Biochemist: The target is a virulence factor domain-containing protein from Chloroflexota, or possibly one domain of it: MTKVQIISWRDIPVQVRVKNGRFRQSQKLSSRFQQTVYRAAYRDKAIYGDAYREEWTLSKWQGREGEGGDVLTAVSAELEAAYNDERLDQLARNKGYEPHDN

The starting antibody Fv, numbered sequentially along each chain, is: VH: EVQLEQSGAELMKPGASVKISCKATGYLSKLKSFEWIKQRPGHSLEWIGEINSKTQLVYYNEKVKGKVTFTADASSNTAYMQLSSLTSEDSAVYYCARVLNGVLYWGQGTTLTVSS VL: DIELTQSPATLSVTPGDSVSLSCRASQSVDTLLHWYQQKSHESPRLLIKYASTLVSGIPSRFSGSGSGTDFTLSINSVETEDFGVYFCQQNMGGSFTFGGGTKLDIK

Predicted structure:
């Protein structure tokens, strides 16, 4: 069983990691995700303080059936599809947070 | 009081590899990102990149791609920079630094000399 | 990357002179521009943060101004301990770049 972890800045994913036994691999999402992080950090003035470097988070490792490389590709594609440009724009405008229960 | 302590000077031959360490203590030990900066003699400072010891996320400046590898040990608050396939162009002072309140706080530097 | 261009490359002055050092960014860095002094064999020393904020413990003869792309470090009545190299540094967008430096020499 492959384990999957997502690296994010606040609610914006940027990288997927997989592990399966000794197999370890990671993949950065497309550049529009990191660009969204920059936009959100600038809007929140996080780049003036410590928040930009200190608010990176790790998801829990979660199991997924399949080979490590195939799982990495599949999860990455799912995130690309789930985070369309409109959703990323909303994240950037909301300082990197989903517009949700506060 | 030294809050970023780097390993000592290194004299290396071309083609070798070297690993430079940087340990954070005091208030700086609570931060998660380490920055690395290169300064060749008579040249300005050049940011090499960074590592987040919490996430292990690395960034390398494109100019040093393939030359450097960052690692970090969060339990000892220590970051490492390995330089490979050394040439005379790698002779420099290498600084580690951390960002606190948006500005850099610097280690004492590690001098690397690569000579035949 | 955002390029920082410092001028002049070298200033030769007599103690007591007042000087201005220039740093120009290739694109706006807002106020995310910092000034450092570096003496031989030493780590850089922060003088001015966020374009104009004097760091605690730095003599008041140092000042900074500017925003966007054009920034100035001023030293009113240079003292002998002020000789060395001065760098500007930006951190817009999470990356760092440094100017080429201005060397302040005694005449």

Structural biologist: All structures here are computed, and the effect of each replacement is inferred from those predictions rather than measured.

Biochemist: The first trial is heavy-chain V99G, in CDR-H3, where the valine rests against the target's Arg53. What happens?

Structural biologist: Predicted affinity falls sharply, and the variant cannot be placed reliably on the target. Glycine probably removes support for the arginine and loosens the loop.

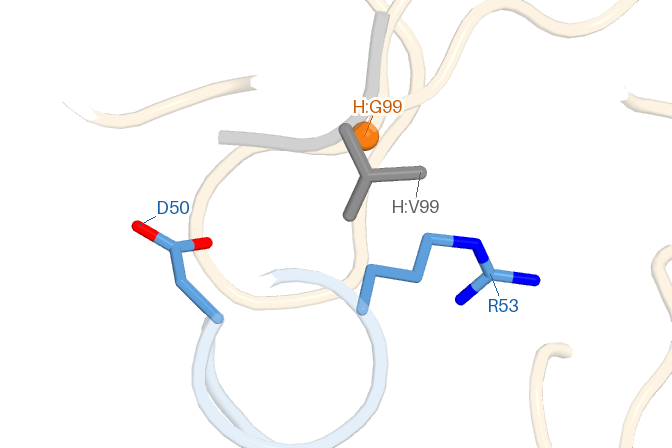
Heavy-chain V99G near target Asp50 and Arg53, overlaid on the earlier pose, with the old side chain gray, the new one orange and target residues blue. Here and below, any dashes link polar atoms that lie close in one sampled model; the text goes by what most predictions agree on, which may be fewer bonds.

Biochemist: What about heavy-chain L57S? This CDR-H2 leucine lies against the target's Trp56.

Structural biologist: It is predicted to bind much worse, with no dependable pose. Serine is presumably too small and polar to cover the tryptophan ring.

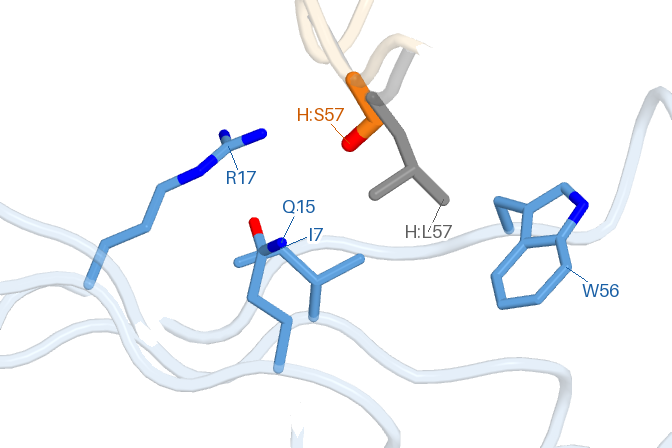
Heavy-chain L57S, overlaid on the earlier pose, near target Ile7, Gln15, Arg17 and Trp56.

Biochemist: Next come heavy-chain G102P and light-chain F96I together. The glycine backbone hydrogen-bonds to target Asp50, and the phenylalanine contacts target Arg53.

Structural biologist: The modelled interface deteriorates severely, leaving the binding geometry uncertain. Proline lacks a backbone NH, and isoleucine offers the arginine no aromatic face. Either could be responsible.

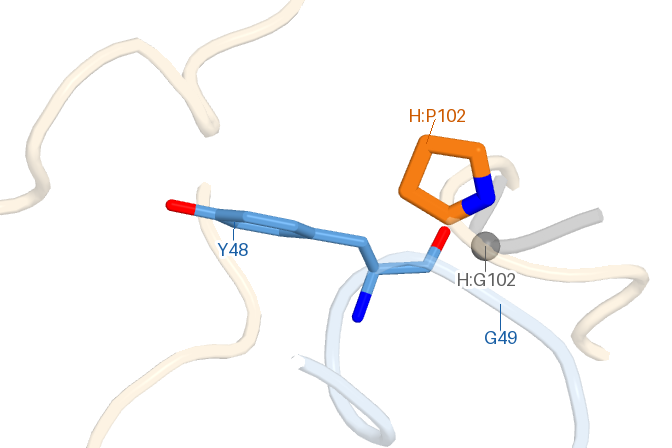
Heavy-chain G102P, overlaid on the earlier pose, near target Tyr48 and Gly49.

Biochemist: Heavy-chain Leu31, in CDR-H1, only grazes target Glu54. How does L31G fare?

Structural biologist: Predicted binding is reduced, and the pose becomes unreliable. So faint a contact hardly explains that, though glycine may make the loop too flexible.

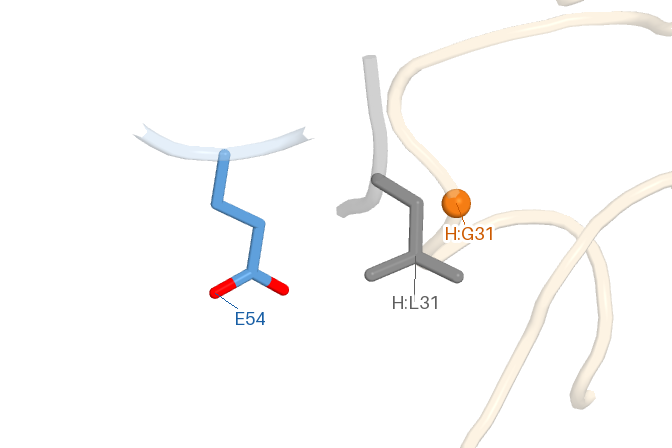
Heavy-chain L31G beside target Glu54.

Biochemist: And heavy-chain Y59F, in CDR-H2, where the tyrosine has no consistent contact with the target?

Structural biologist: Predicted affinity rises, and this becomes the current lead. The phenylalanine settles against target Gln34 and Trp56, while light-chain Asp30 gains a hydrogen bond to target Tyr42. Without its hydroxyl, the ring probably fits more easily beside the tryptophan.

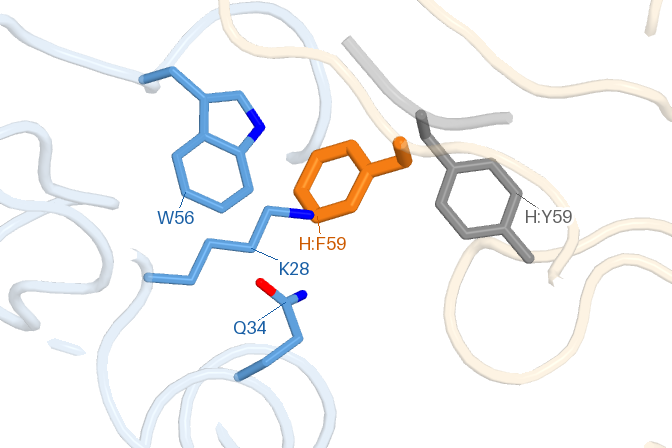
Heavy-chain Y59F with target Lys28, Gln34 and Trp56.

Biochemist: On that background, what does heavy-chain T55P do? This CDR-H2 threonine touches target Trp56 and Leu58, and its backbone hydrogen-bonds to target Arg17.

Structural biologist: Predicted affinity is far lower, and no trustworthy pose emerges. Proline's ring may force the loop out of the shape those contacts need.

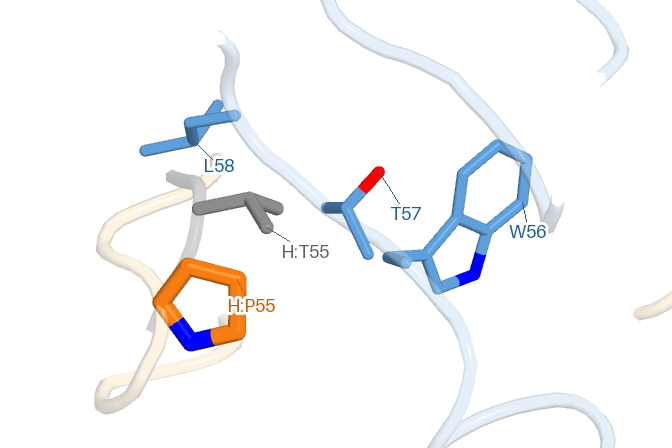
Heavy-chain T55P with target Trp56, Thr57 and Leu58.

Biochemist: Back at heavy-chain Leu31, with its glancing contact to target Glu54, what about L31D?

Structural biologist: Predicted binding is greatly reduced, with no clear placement. The likely trouble is a negative charge close to the target's acidic Glu54 and Asp50.

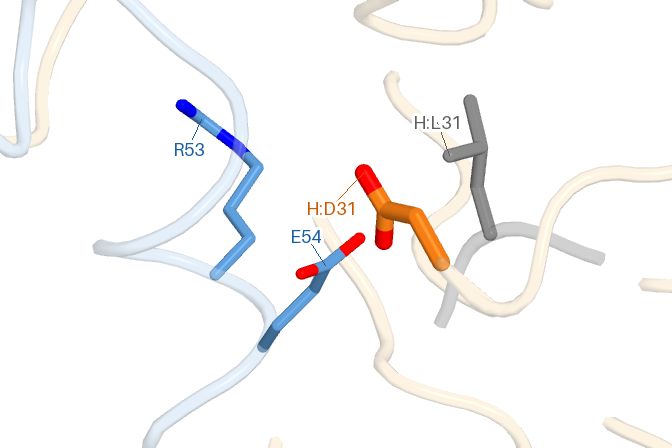
Heavy-chain L31D near target Arg53 and Glu54.

Biochemist: Now heavy-chain V99D with L100R. The valine contacts target Arg53, and the leucine just brushes target Asp50.

Structural biologist: The pair is predicted to bind far worse, and its pose is unresolved. The charges look complementary, but burying them may cost more than pairing repays. Losing the valine could be enough, as V99G suggests, though these replacements aren't separated.

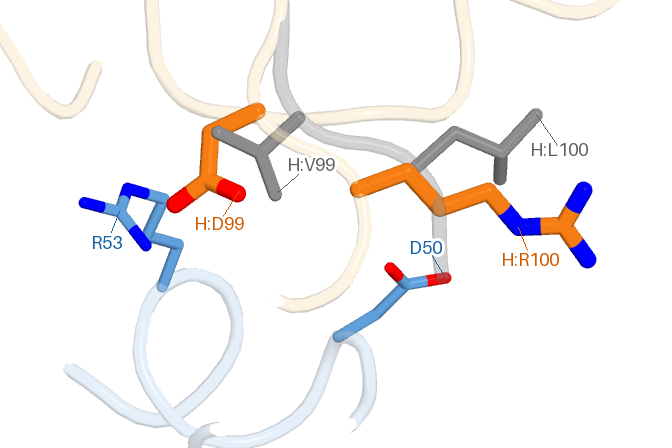
Heavy-chain V99D and L100R, overlaid on the earlier pose, near target Asp50 and Arg53.

Biochemist: In the current lead, heavy-chain Leu57 touches target Ile7 as well as Trp56. What does L57E give?

Structural biologist: A steep fall in predicted affinity, again without a reliable pose. Together with the serine result, it suggests that this patch needs a nonpolar partner, even with target Arg17 nearby.

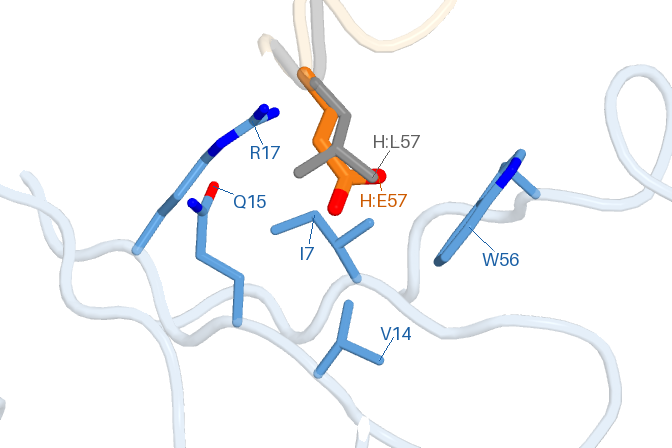
Heavy-chain L57E, overlaid on the earlier pose, near target Ile7, Val14, Gln15, Arg17 and Trp56.

Biochemist: Take heavy-chain L31K with light-chain T31I. The leucine skims target Glu54, and the CDR-L1 threonine skims target Tyr48.

Structural biologist: Predicted binding is essentially unchanged, so neither is kept. The lysine lies along target Asp50 and Glu54 and forms a salt bridge with Asp50, while the isoleucine stays marginal. Light-chain Asp30 loses its hydrogen bond to target Tyr42, so gains and losses may cancel.

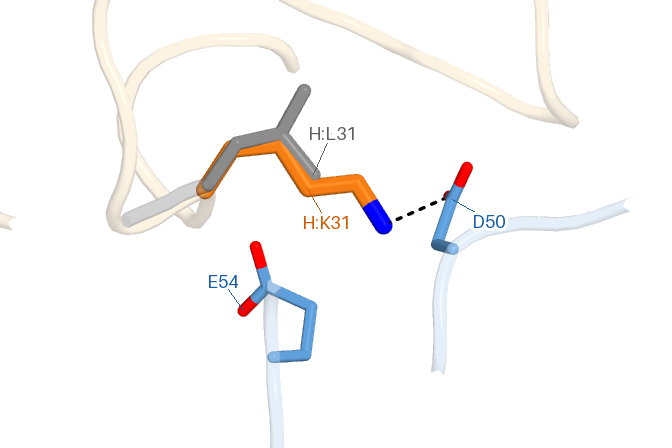
Heavy-chain L31K with target Asp50 and Glu54.

Biochemist: What of light-chain G94L? That CDR-L3 glycine hydrogen-bonds to target Arg53 through its backbone.

Structural biologist: The modelled interface deteriorates badly, and the Fv finds no convincing position. There may be no room for a leucine, or the loop may need a backbone conformation that favors glycine.

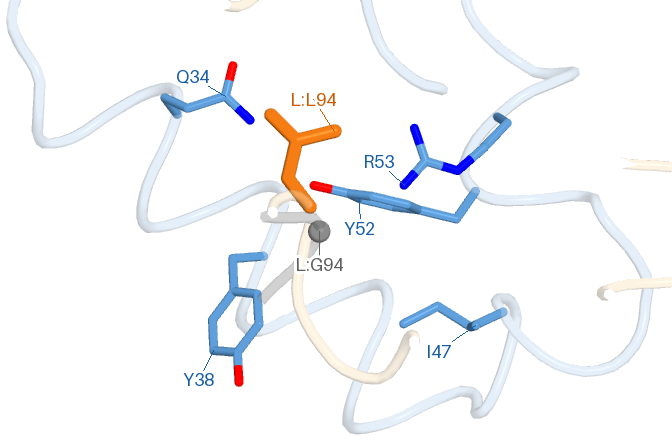
Light-chain G94L among target Gln34, Tyr38, Ile47, Tyr52 and Arg53.

Biochemist: Then heavy-chain T55E with light-chain G94A. The threonine meets target Arg17, Trp56 and Leu58, and the glycine bonds to target Arg53.

Structural biologist: Predicted affinity drops a long way, and the pose is in doubt. Glutamate puts charge on a largely nonpolar patch, and even alanine might crowd the glycine's site. This trial cannot apportion the loss.

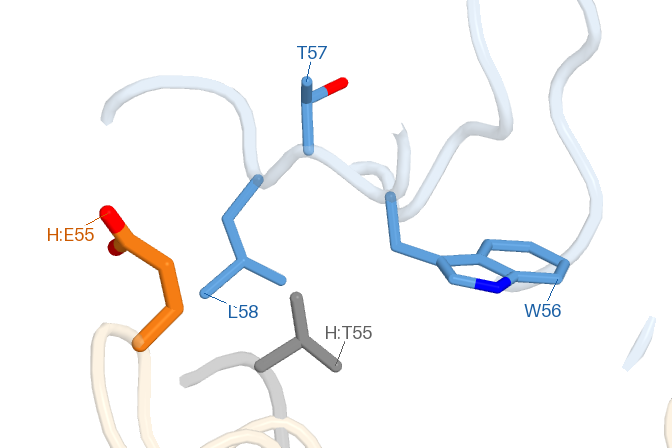
Heavy-chain T55E with target Trp56, Thr57 and Leu58.

Biochemist: How about heavy-chain L100W, where the leucine hardly reaches target Asp50?

Structural biologist: Predicted affinity stays about level, and the current lead stands. Tryptophan makes equally little contact, although heavy-chain Lys32 gains a hydrogen bond to the backbone of target Glu54. The extra bulk probably points mostly away from the target.

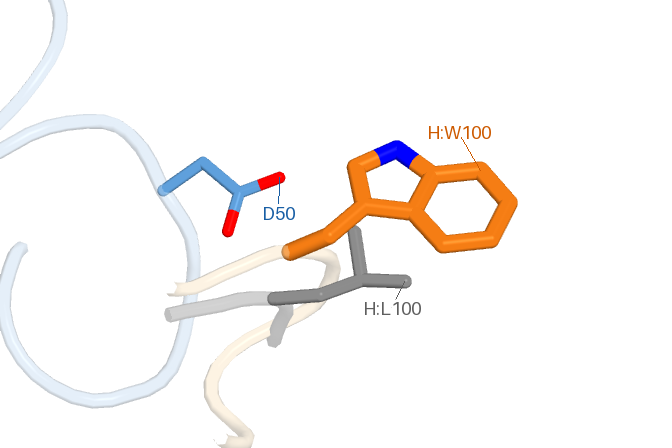
Heavy-chain L100W near target Asp50.

Biochemist: Light-chain Asp30, in CDR-L1, leans on target Tyr42 and hydrogen-bonds to it. What follows from D30L?

Structural biologist: Predicted affinity is lower. Leucine still touches the tyrosine but cannot make the hydrogen bond, so a polar group seems useful here. That bond also vanished in the roughly neutral trial containing light-chain T31I, so it may not be the whole explanation.

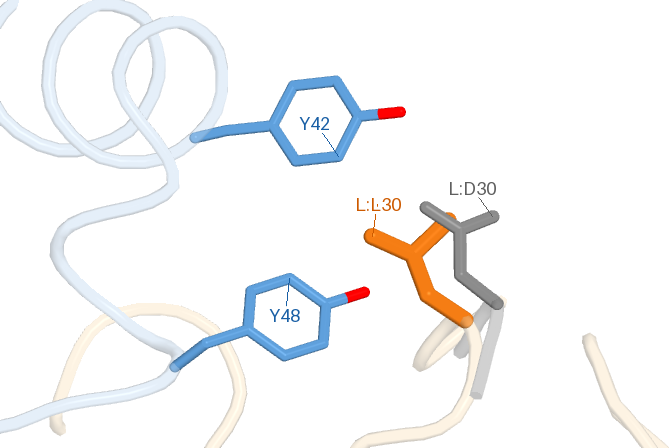
Light-chain D30L with target Tyr42 and Tyr48.

Biochemist: And heavy-chain T55V? Again, the threonine touches target Trp56 and Leu58, with a backbone bond to target Arg17.

Structural biologist: Predicted binding is greatly improved, making this the current lead. Valine keeps those contacts and adds target Ile7 and Thr57. Heavy-chain Ser33 trades its packing against target Arg53 for hydrogen bonds to that residue's backbone and to Glu54, while heavy-chain Glu50 nestles against the arginine. Exchanging a hydroxyl for a methyl preserves the branched shape and probably suits the nonpolar surroundings better.

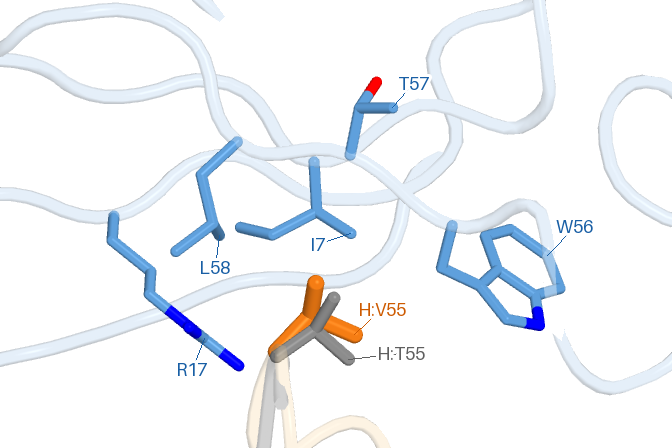
Heavy-chain T55V with target Ile7, Arg17, Trp56, Thr57 and Leu58.

Biochemist: From there, consider heavy-chain L31K with K32N. The leucine now rests on target Glu54, and the backbone of Lys32 hydrogen-bonds to the same glutamate.

Structural biologist: The modelled interface improves, and both replacements join the current lead. Lys31 contacts both acidic target residues and forms a salt bridge with Asp50. Asn32 keeps the backbone bond and adds a side-chain bond to Glu54. Heavy-chain Ser33 also bonds to Glu54 through its side chain, giving up the Arg53 backbone. The loop appears better matched to this acidic patch, but neither replacement is tested alone.

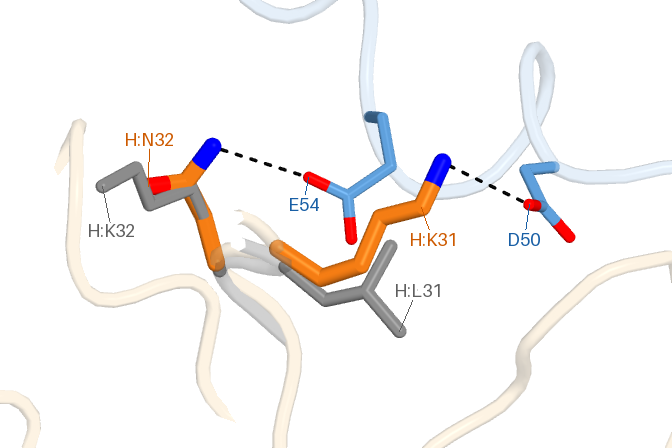
Heavy-chain L31K and K32N with target Asp50 and Glu54.

Biochemist: What about heavy-chain V55G with G102A? The valine contacts target Ile7, Arg17, Trp56, Thr57 and Leu58, and the glycine backbone bonds to target Asp50.

Structural biologist: This variant is predicted to bind much worse, and its placement is uncertain. Removing the valine side chain presumably leaves a gap, and alanine may crowd CDR-H3, but their shares are unknown.

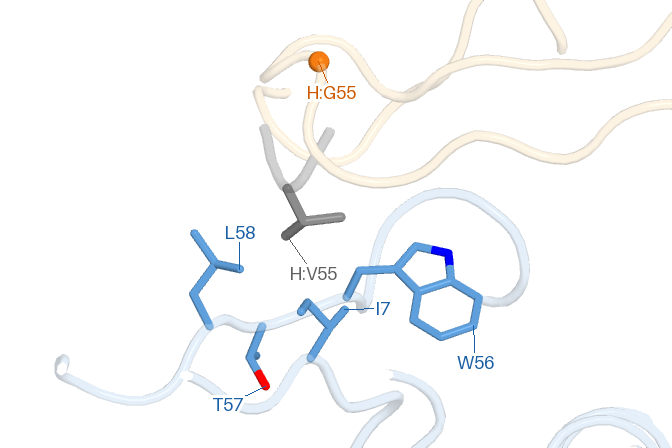
Heavy-chain V55G, overlaid on the earlier pose, near target Ile7, Trp56, Thr57 and Leu58.

Biochemist: And heavy-chain V55T alone, replacing the valine that sits among target Ile7, Trp56, Thr57 and Leu58?

Structural biologist: Predicted affinity falls steeply. Threonine loses Ile7 but keeps the rest, including the backbone bond to target Arg17. Heavy-chain Ser33 lets go of target Glu54 and returns to Arg53, and heavy-chain Asn52 loses contact with target Trp56. The reversal supports the idea that a methyl here helps seat the neighboring loop too.

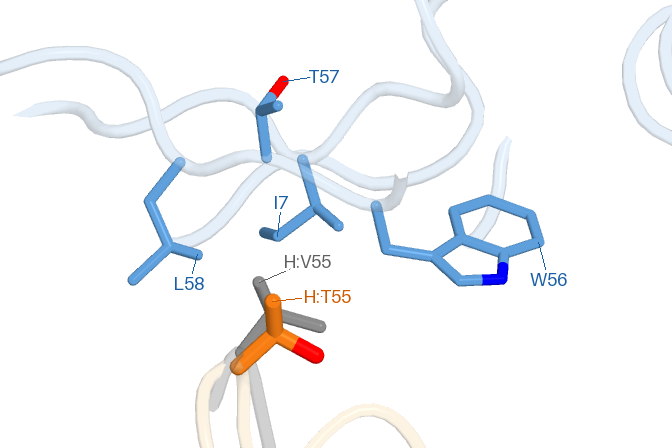
Heavy-chain V55T with target Ile7, Trp56, Thr57 and Leu58.

Biochemist: Which design comes out best overall?

Structural biologist: The one carrying heavy-chain L31K, K32N, T55V and Y59F. Its predicted affinity is far higher than at the start, and its interface is modelled with confidence: VH: EVQLEQSGAELMKPGASVKISCKATGYLSKKNSFEWIKQRPGHSLEWIGEINSKVQLVFYNEKVKGKVTFTADASSNTAYMQLSSLTSEDSAVYYCARVLNGVLYWGQGTTLTVSS VL: DIELTQSPATLSVTPGDSVSLSCRASQSVDTLLHWYQQKSHESPRLLIKYASTLVSGIPSRFSGSGSGTDFTLSINSVETEDFGVYFCQQNMGGSFTFGGGTKLDIK

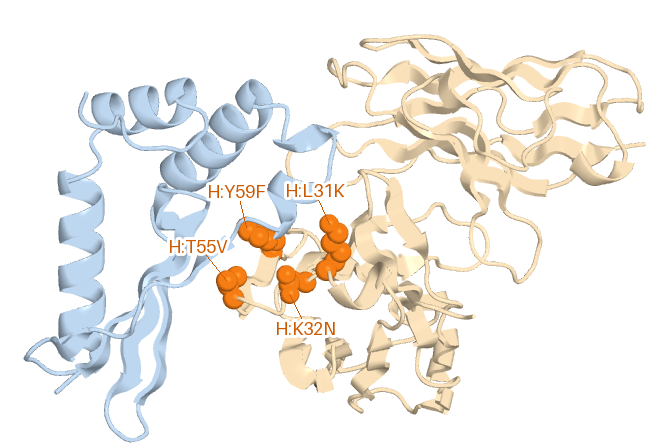
The final complex, with the target pale blue, the binder pale orange and side chains that differ from the start as orange spheres.

Biochemist: So what does this target want from a binder?

Structural biologist: Around the target's Trp56, the predictions favor nonpolar heavy-chain side chains: Val55, which also reaches target Ile7 and Leu58, along with Leu57 and Phe59.

Target Arg53 is held by salt bridges from heavy-chain Glu35 and Glu50, which remain untested, and flanked by heavy-chain Val99 and light-chain Phe96. For target Asp50 and Glu54, the predictions favor positive charge and hydrogen-bond donors, supplied by heavy-chain Lys31, Asn32 and Ser33. At target Tyr42 and Tyr48, they favor a hydrogen-bonding partner such as light-chain Asp30.

They also favor keeping light-chain Gly94 and, less certainly, heavy-chain Gly102, whose backbones bond to the target. In the heavy chain, they argue against aspartate or glycine at 31, proline or threonine at 55, serine or glutamate at 57, and stripping the side chain from 99.